# Nanobody design against a GNAT family N-acetyltransferase

The target is a GNAT family N-acetyltransferase from Absicoccus.

Target sequence: MSLEVRKANVDDFPRVRYFYQYCEKHGDQVHTLEKINDDMLREAVENEKVYLCFQEDNLIGAMILKVEERKAWITHIAIHPAFFGRGILNMMVQYALDHLQANNITNVQLFIPEDNIQQANMFKNLGFKPGTGSWLEYLFEE

Starting nanobody, numbered sequentially along the chain: QVQLQESGGGLVQPGGSLRLSCAASGTSSRIIDAGWYRQAPGKERELVASINSSDILLYAESVEGRFTISRDNVKNTLYLQMNSLKPEDTAMYYCRDYERRSWGQGTQVTVSS

A model of the two together, with the target as the first chain:
Amino acid sequence: MSLEVRKANVDDFPRVRYFYQYCEKHGDQVHTLEKINDDMLREAVENEKVYLCFQEDNLIGAMILKVEERKAWITHIAIHPAFFGRGILNMMVQYALDHLQANNITNVQLFIPEDNIQQANMFKNLGFKPGTGSWLEYLFEE
Amino acid sequence: QVQLQESGGGLVQPGGSLRLSCAASGTSSRIIDAGWYRQAPGKERELVASINSSDILLYAESVEGRFTISRDNVKNTLYLQMNSLKPEDTAMYYCRDYERRSWGQGTQVTVSS
Repeated sequence: MSLEVRKANVDDFPRVRYFYQYCEKHGDQVHTLEKINDDMLREAVENEKVYLCFQEDNLIGAMILKVEERKAWITHIAIHPAFFGRGILNMMVQYALDHLQANNITNVQLFIPEDNIQQANMFKNLGFKPGTGSWLEYLFEE
Repeated sequence: QVQLQESGGGLVQPGGSLRLSCAASGTSSRIIDAGWYRQAPGKERELVASINSSDILLYAESVEGRFTISRDNVKNTLYLQMNSLKPEDTAMYYCRDYERRSWGQGTQVTVSS
């Protein structure tokens, strides 16, 4: 199987928006604290923060990189459900890590939900280590 | 303990072809998850192609259709077949072993008229 990786551009916005919506319903993602909305995604695409993976003309993977100074976060990573279990997530993340290293980023972080032990082990194999500290939430009633 | 050695670079005309090789040395070294990267002067190092343990191939858009990554598990060697070379492909090419997070020393590819 042969895949292609590139950054998203403004013309990709409708396709990327649809892909994230599809994966939210059917796919595994590395989630963040906030849901993707159109304004957030448009900003990410316009600022070249979105990385795409294609099989021919088919979009099968996407992720968002947020950078501040010398730190970066991998957020909103999604793989098409038909492509699970093939190590494609690892390949996209490794691509991102090497790209960020070349741009003098010294710290790359992501959030893994506590119950997703398989994804945590996958990122450990890529060289991620558990951070220090605890994740704490305050949830308001609706 | 594991050493990566790239070879096969050189000077070639636009439209020409080259085949790069990356050999790992060491008594128990194996290339499994690996890739090729390149760096032109004054530019960041970028992915060219990578391969994983399931033989999924990943290419940068700029080389898709022209370059082919492959792995020979018997020889423990990673290859990059480069066809239809362009001046923009001029760079130092590096192989990368992801499991050990190590780089080779690089081999120069120069595409000039």

All structures and effects here are computed rather than measured, with each effect reflecting how a structure prediction model rates the interface.

## CDR2 and the target's N-terminal strand

The first variant makes the substitution Y59->S in CDR2, where the backbone of Y59 hydrogen-bonds to the backbone of target L3 and V5. It ranks far worse than the starting design, which remains the running best. The model cannot place this binder with confidence. Serine has the same backbone groups as tyrosine, so the larger side chain may help hold this segment in shape for strand pairing.

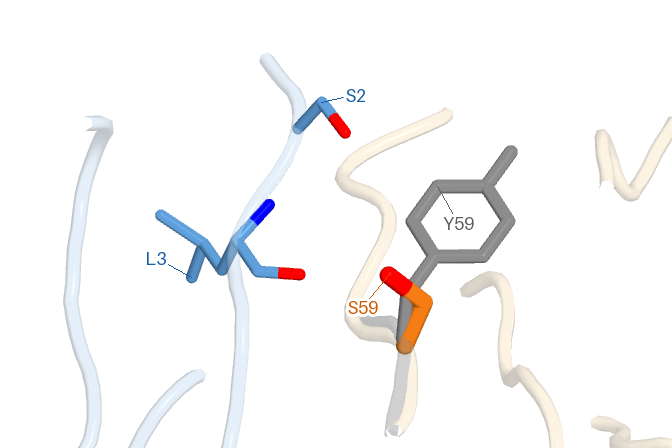
Y59->S is shown on the earlier pose beside target S2 and L3, with the old side chain gray, the new one orange and target residues blue. These views use one predicted model apiece and draw its polar contacts as dashes; the text follows the consensus of the predictions, so the two can differ.

L58->G removes the neighboring side chain, which lies against target L3, E4, V5 and M91. The predicted effect is strongly negative, and no reliable pose emerges. Glycine probably leaves a largely hydrophobic patch uncovered while also loosening the binder's strand.

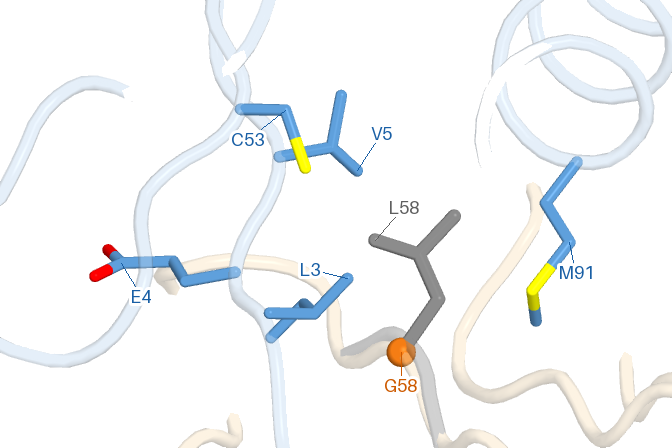
L58->G is overlaid on the earlier pose, with target L3, E4, V5, C53 and M91.

L58->W replaces the same leucine, on the same patch, with a large aromatic residue. This variant ranks worse. The binder adopts a different pose, in which W58 meets target Y22, N58 and H80 and hydrogen-bonds to the backbone of target L59. The move suggests that the original site has too little room for an indole ring.

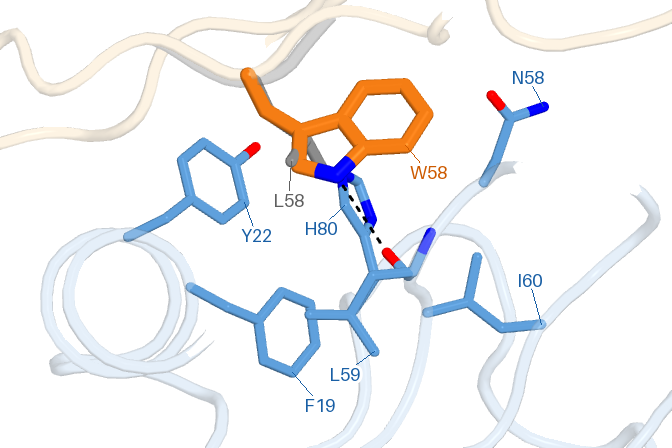
L58->W appears with the old binder laid onto the variant's pose, near target Y22, N58, L59 and H80.

## The D98 salt bridge and the CDR2 segment

In CDR3, R96 forms a salt bridge with D98 on a target helix, and R96->N makes it shorter and neutral. The predicted effect is negative. No dependable pose is available to show new contacts, but asparagine has neither the charge nor the reach of arginine, so loss of the salt bridge is a plausible cause.

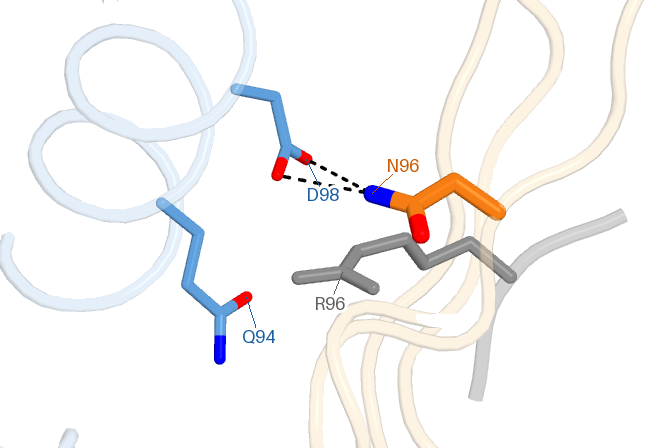
R96->N is shown with target Q94 and D98.

Y59->I returns to the tyrosine whose backbone pairs with target L3 and V5. The variant ranks about level with the running best and is not carried forward. I59 keeps the backbone hydrogen bonds, binder L57 gains a contact with target S2, and binder E64 no longer has its charge close to the like charge of target E4. Taken with the serine result, this suggests that position 59 needs hydrophobic bulk or a preference for strand geometry, though not an aromatic ring.

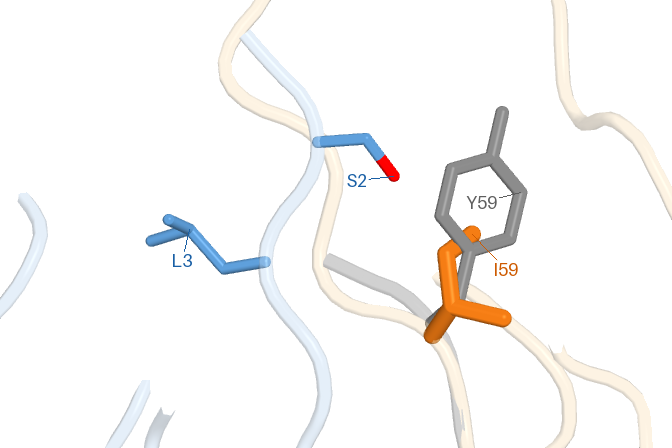
Y59->I is shown beside target S2 and L3.

Binder I56 nestles among target M1, L3, R86 and M91. With I56->W, the design ranks far worse and its placement becomes uncertain. Tryptophan is also hydrophobic, so the likely problem is fitting its broad, rigid ring between the target's N-terminus and the region around M91.

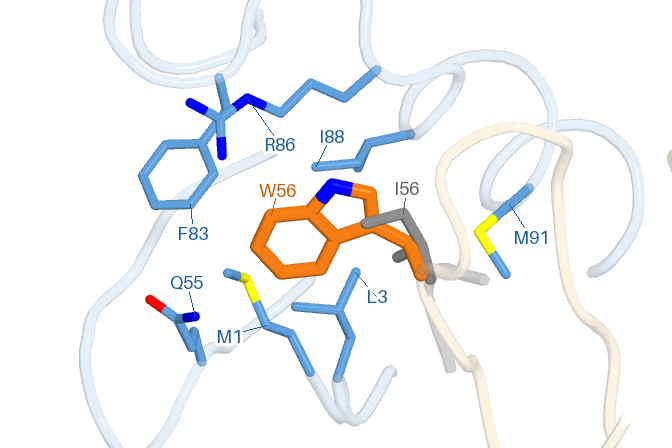
I56->W is drawn among target residues including M1, L3, R86, I88 and M91.

R96->Y puts an aromatic ring in place of the arginine that pairs with target D98. The predicted effect is large and negative, with no trustworthy pose. Tyrosine can donate a hydrogen bond, but that and its bulk apparently cannot stand in for a flexible, positively charged side chain.

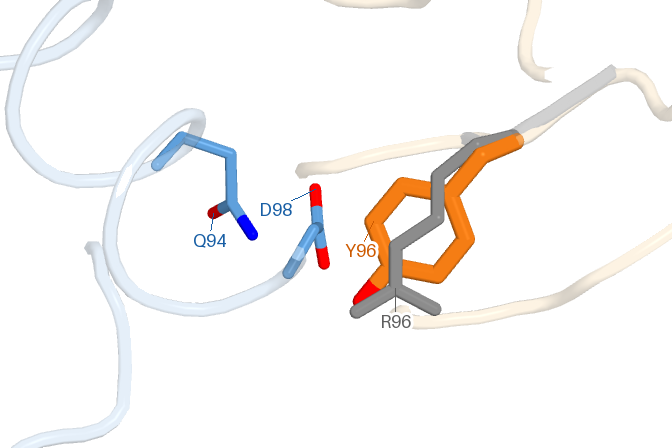
R96->Y is overlaid on the earlier pose, next to target Q94 and D98.

## CDR2 side chains around target L3, V5 and M91

L58->I shifts the branch point of the side chain that touches target L3, E4, V5 and M91. The predicted effect is about neutral, so leucine stays. I58 still reaches target L3, V5 and M91, though not E4. The hydrophobic contacts seem to be the ones that count, and either isomer can supply them.

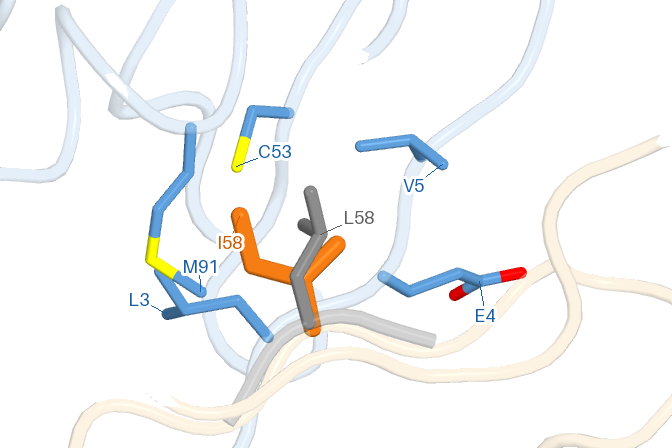
L58->I is shown with target L3, E4, V5, C53 and M91.

L57->A shortens a residue whose backbone hydrogen-bonds to the backbone of target M1 and L3. It ranks far worse, and the model settles on no convincing arrangement. The backbone contacts alone do not explain this, since alanine could make them too. As at position 59, the side chain may support the local shape of CDR2.

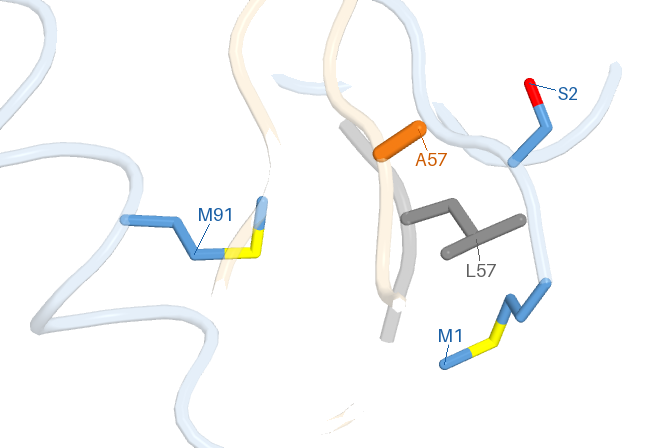
L57->A is shown near target M1, S2 and M91.

L58->M offers a longer, unbranched side chain where leucine meets target L3, E4, V5 and M91. This variant ranks better and becomes the running best. M58 rests against target V5 and M91, so the gain does not come from touching more residues. Flexible methionine may simply fit this hydrophobic surface more comfortably than branched leucine or isoleucine.

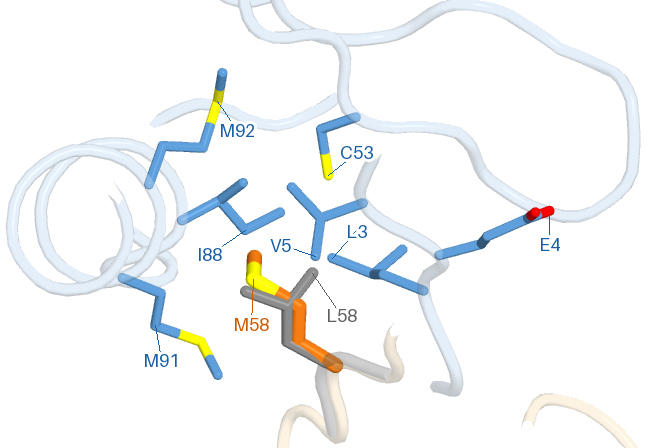
L58->M is drawn with target residues including L3, V5, I88, M91 and M92.

With M58 in place, I56->A trims the side chain lying against target M1, L3, R86 and M91. The predicted effect is negative. A56 only grazes target M1, R86 and M91 and loses L3. Alanine appears to underfill a space that tryptophan probably overfills.

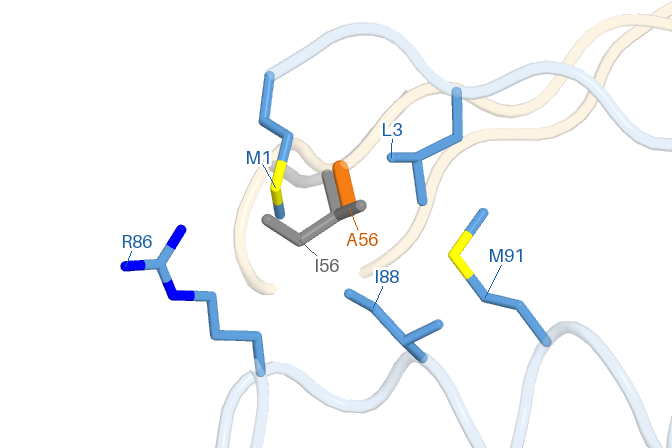
I56->A is shown among target M1, L3, R86, I88 and M91.

M58->F exchanges the methionine on target V5 and M91 for an aromatic residue. The design ranks far worse than the running best and cannot be placed reliably. Together with the tryptophan result, this points to a patch that accepts aliphatic chains but accommodates rigid rings poorly.

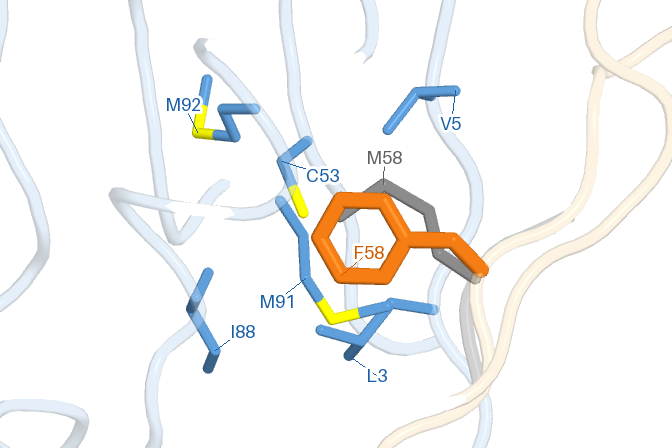
M58->F is drawn with target residues including L3, V5, C53 and M91.

## CDR3, position 56 and the target helix

In the running best, binder R96 makes only glancing contact with target Q94 and D98. R96->L swaps it for a hydrophobic residue, and the predicted effect is strongly negative. L96 sits against target D98. Binder R101 now forms a salt bridge with D98 and a hydrogen bond with target Q101, binder R45 reaches target A102, and binder N52 loses its hydrogen bond to the backbone of target R86.

The added contacts do not rescue the variant. One possible reason is that leucine crowds a carboxylate without offering it a polar partner, which fits a preference for positive charge at position 96.

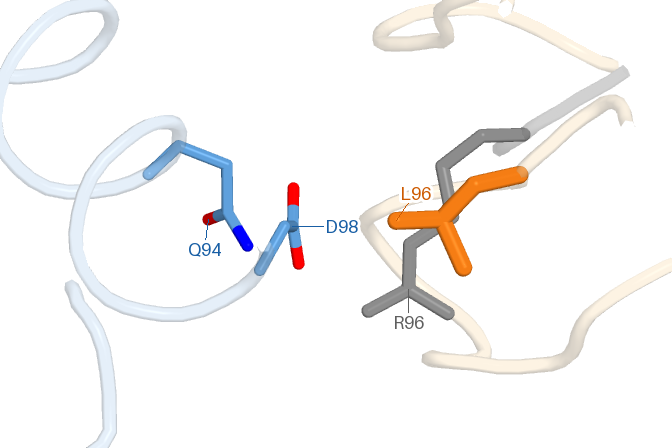
R96->L is shown beside target Q94 and D98.

Y98->S replaces a CDR3 tyrosine that leans on target Q94 with a small polar residue. It ranks better, and S98 joins M58 in the running best. Serine keeps the Q94 contact and adds a hydrogen bond to target D98. Binder R45 gains contact with target A102 and a backbone-mediated hydrogen bond with N103, while M58 reaches target Y95.

Some contacts go: binder Y37 loses its hydrogen bond to target D98, and binder N52 and I56 lose their links to target R86. The smaller side chain may let the binder settle differently along the helix, so the new serine hydrogen bond need not be the whole explanation.

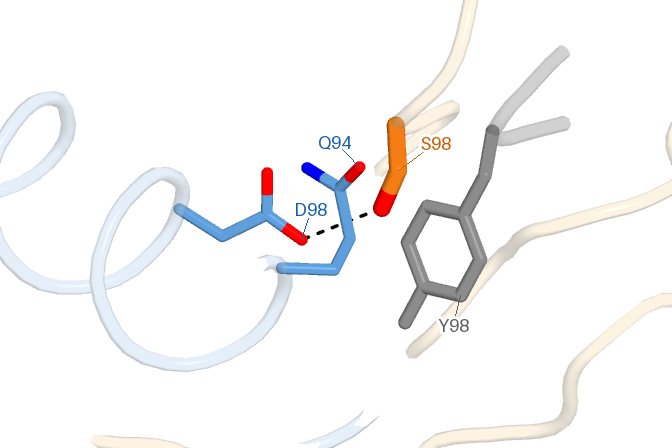
Y98->S is shown with target Q94 and D98.

Binder I56 now touches target M1, L3 and M91, and I56->R introduces a long, charged side chain there. This ranks far worse, leaving the pose unresolved. Arginine is probably a poor match for these nonpolar neighbors, and nearby target R86 could repel it.

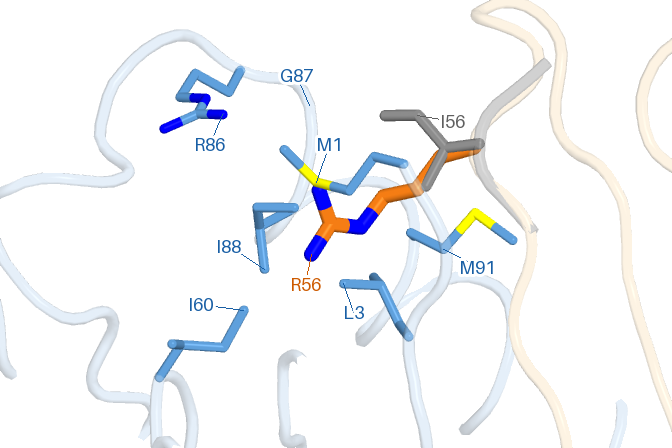
I56->R is overlaid on the earlier pose among target residues including M1, L3, R86 and M91.

R101->Y changes a CDR3 arginine that only brushes target Q101 and G127. A large negative effect is predicted. The pose shifts, and Y101 finds no consistent partner on the target. Also lost are the hydrogen bond between binder R45 and target N103, and the contacts of binder M58 with target Y95 and binder R96 with target D98. The light contacts of R101 do not explain so large a change, although its charge or its influence on CDR3 shape might.

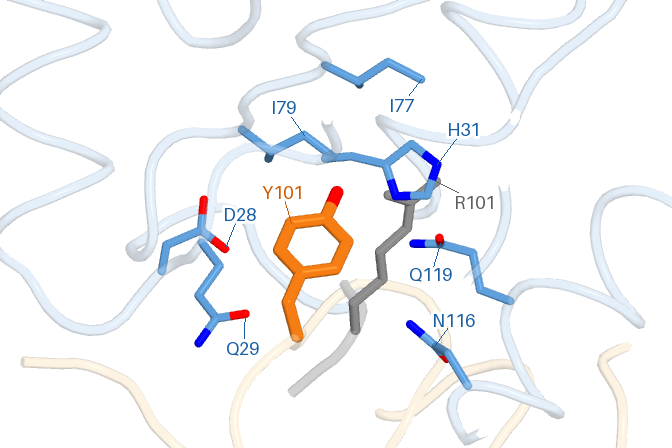
R101->Y appears with the old binder laid onto the variant's pose, near target residues including D28, Q29, H31 and N116.

## CDR1 and CDR2 beside target N90 and Q94

D33->R reverses the charge of a CDR1 residue that has no stable contact with the target. The predicted effect is positive, and R33 is carried forward with M58 and S98. The arginine lies against target Q94. Binder Y37 now touches target H99 and hydrogen-bonds to its backbone, while binder I56 trades target M1 for G87. No salt bridge appears for R33, so the benefit may come from its longer reach and the accompanying adjustments along the helix.

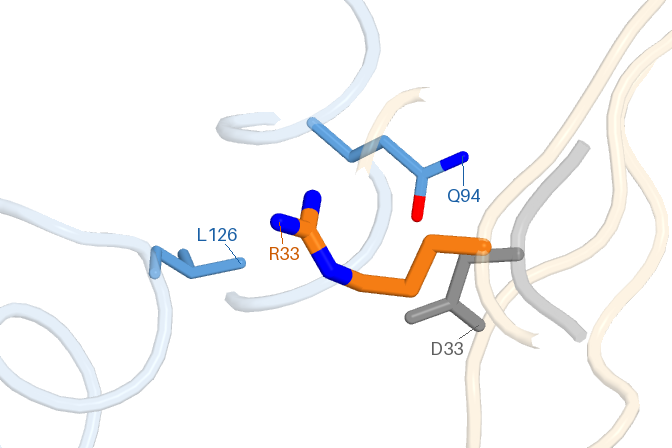
D33->R is shown with target Q94 and L126.

In CDR2, N52 hydrogen-bonds to target N90 and touches M91. After the substitution N52->F, the design ranks worse. F52 contacts target N90, M91 and Q94, but its ring cannot supply the hydrogen bond. Binder D55 gains backbone pairing with target M1, whereas Y37 loses its interactions with target H99 and I56 loses target L3. A small polar side chain seems to suit this spot better than a ring that disturbs other contacts.

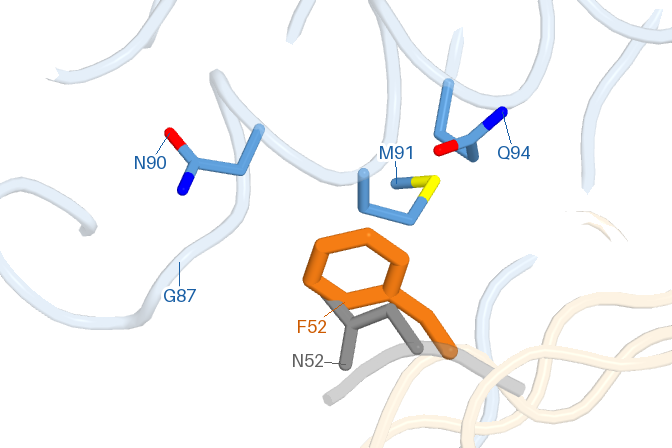
N52->F is shown beside target G87, N90, M91 and Q94.

## The whole interface

The best design overall carries D33->R, L58->M and Y98->S. It ranks far better than the starting design, and its interface is predicted with confidence.

Final sequence: QVQLQESGGGLVQPGGSLRLSCAASGTSSRIIRAGWYRQAPGKERELVASINSSDILMYAESVEGRFTISRDNVKNTLYLQMNSLKPEDTAMYYCRDSERRSWGQGTQVTVSS

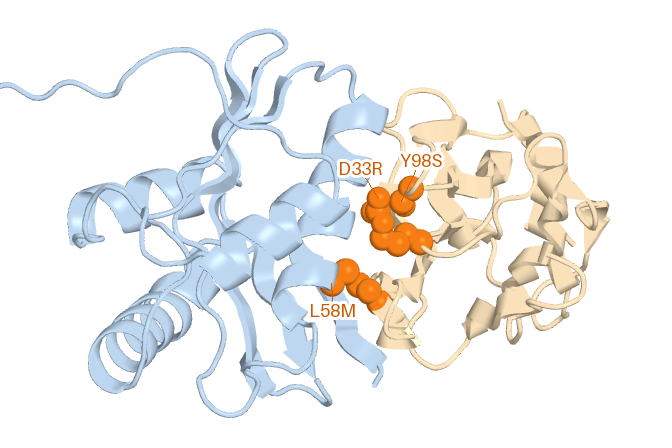
The final complex is shown with the target pale blue, the binder pale orange and the side chains that differ from the start as orange spheres.

The predictions favor a binder that pairs with the target's N-terminal strand while covering the adjacent helix. The backbones of binder L57, Y59 and E61 supply the pairing, with target M1, L3 and V5. Side chains matter even here: leucine is favored over alanine at 57, and tyrosine or isoleucine over serine at 59.

Binder positions 56 and 58 cover the hydrophobic surface around target L3, V5 and M91. Medium-sized aliphatic side chains rank best there, with isoleucine at 56 and methionine ahead of leucine or isoleucine at 58. The predictions argue against very small or aromatic residues at either position, and against arginine at 56.

Along the helix, the favored residues at the tested positions are polar. Binder R96 and the small S98 engage target D98, binder R33 reaches target Q94, and binder N52 hydrogen-bonds to target N90. Framework residues such as Y37, R45 and L47 extend the contact, but no variant tests them. The predictions favor keeping arginine at binder positions 96 and 101, even when its contacts look slight, and avoiding the aromatic residues tried at 52, 96, 98 and 101.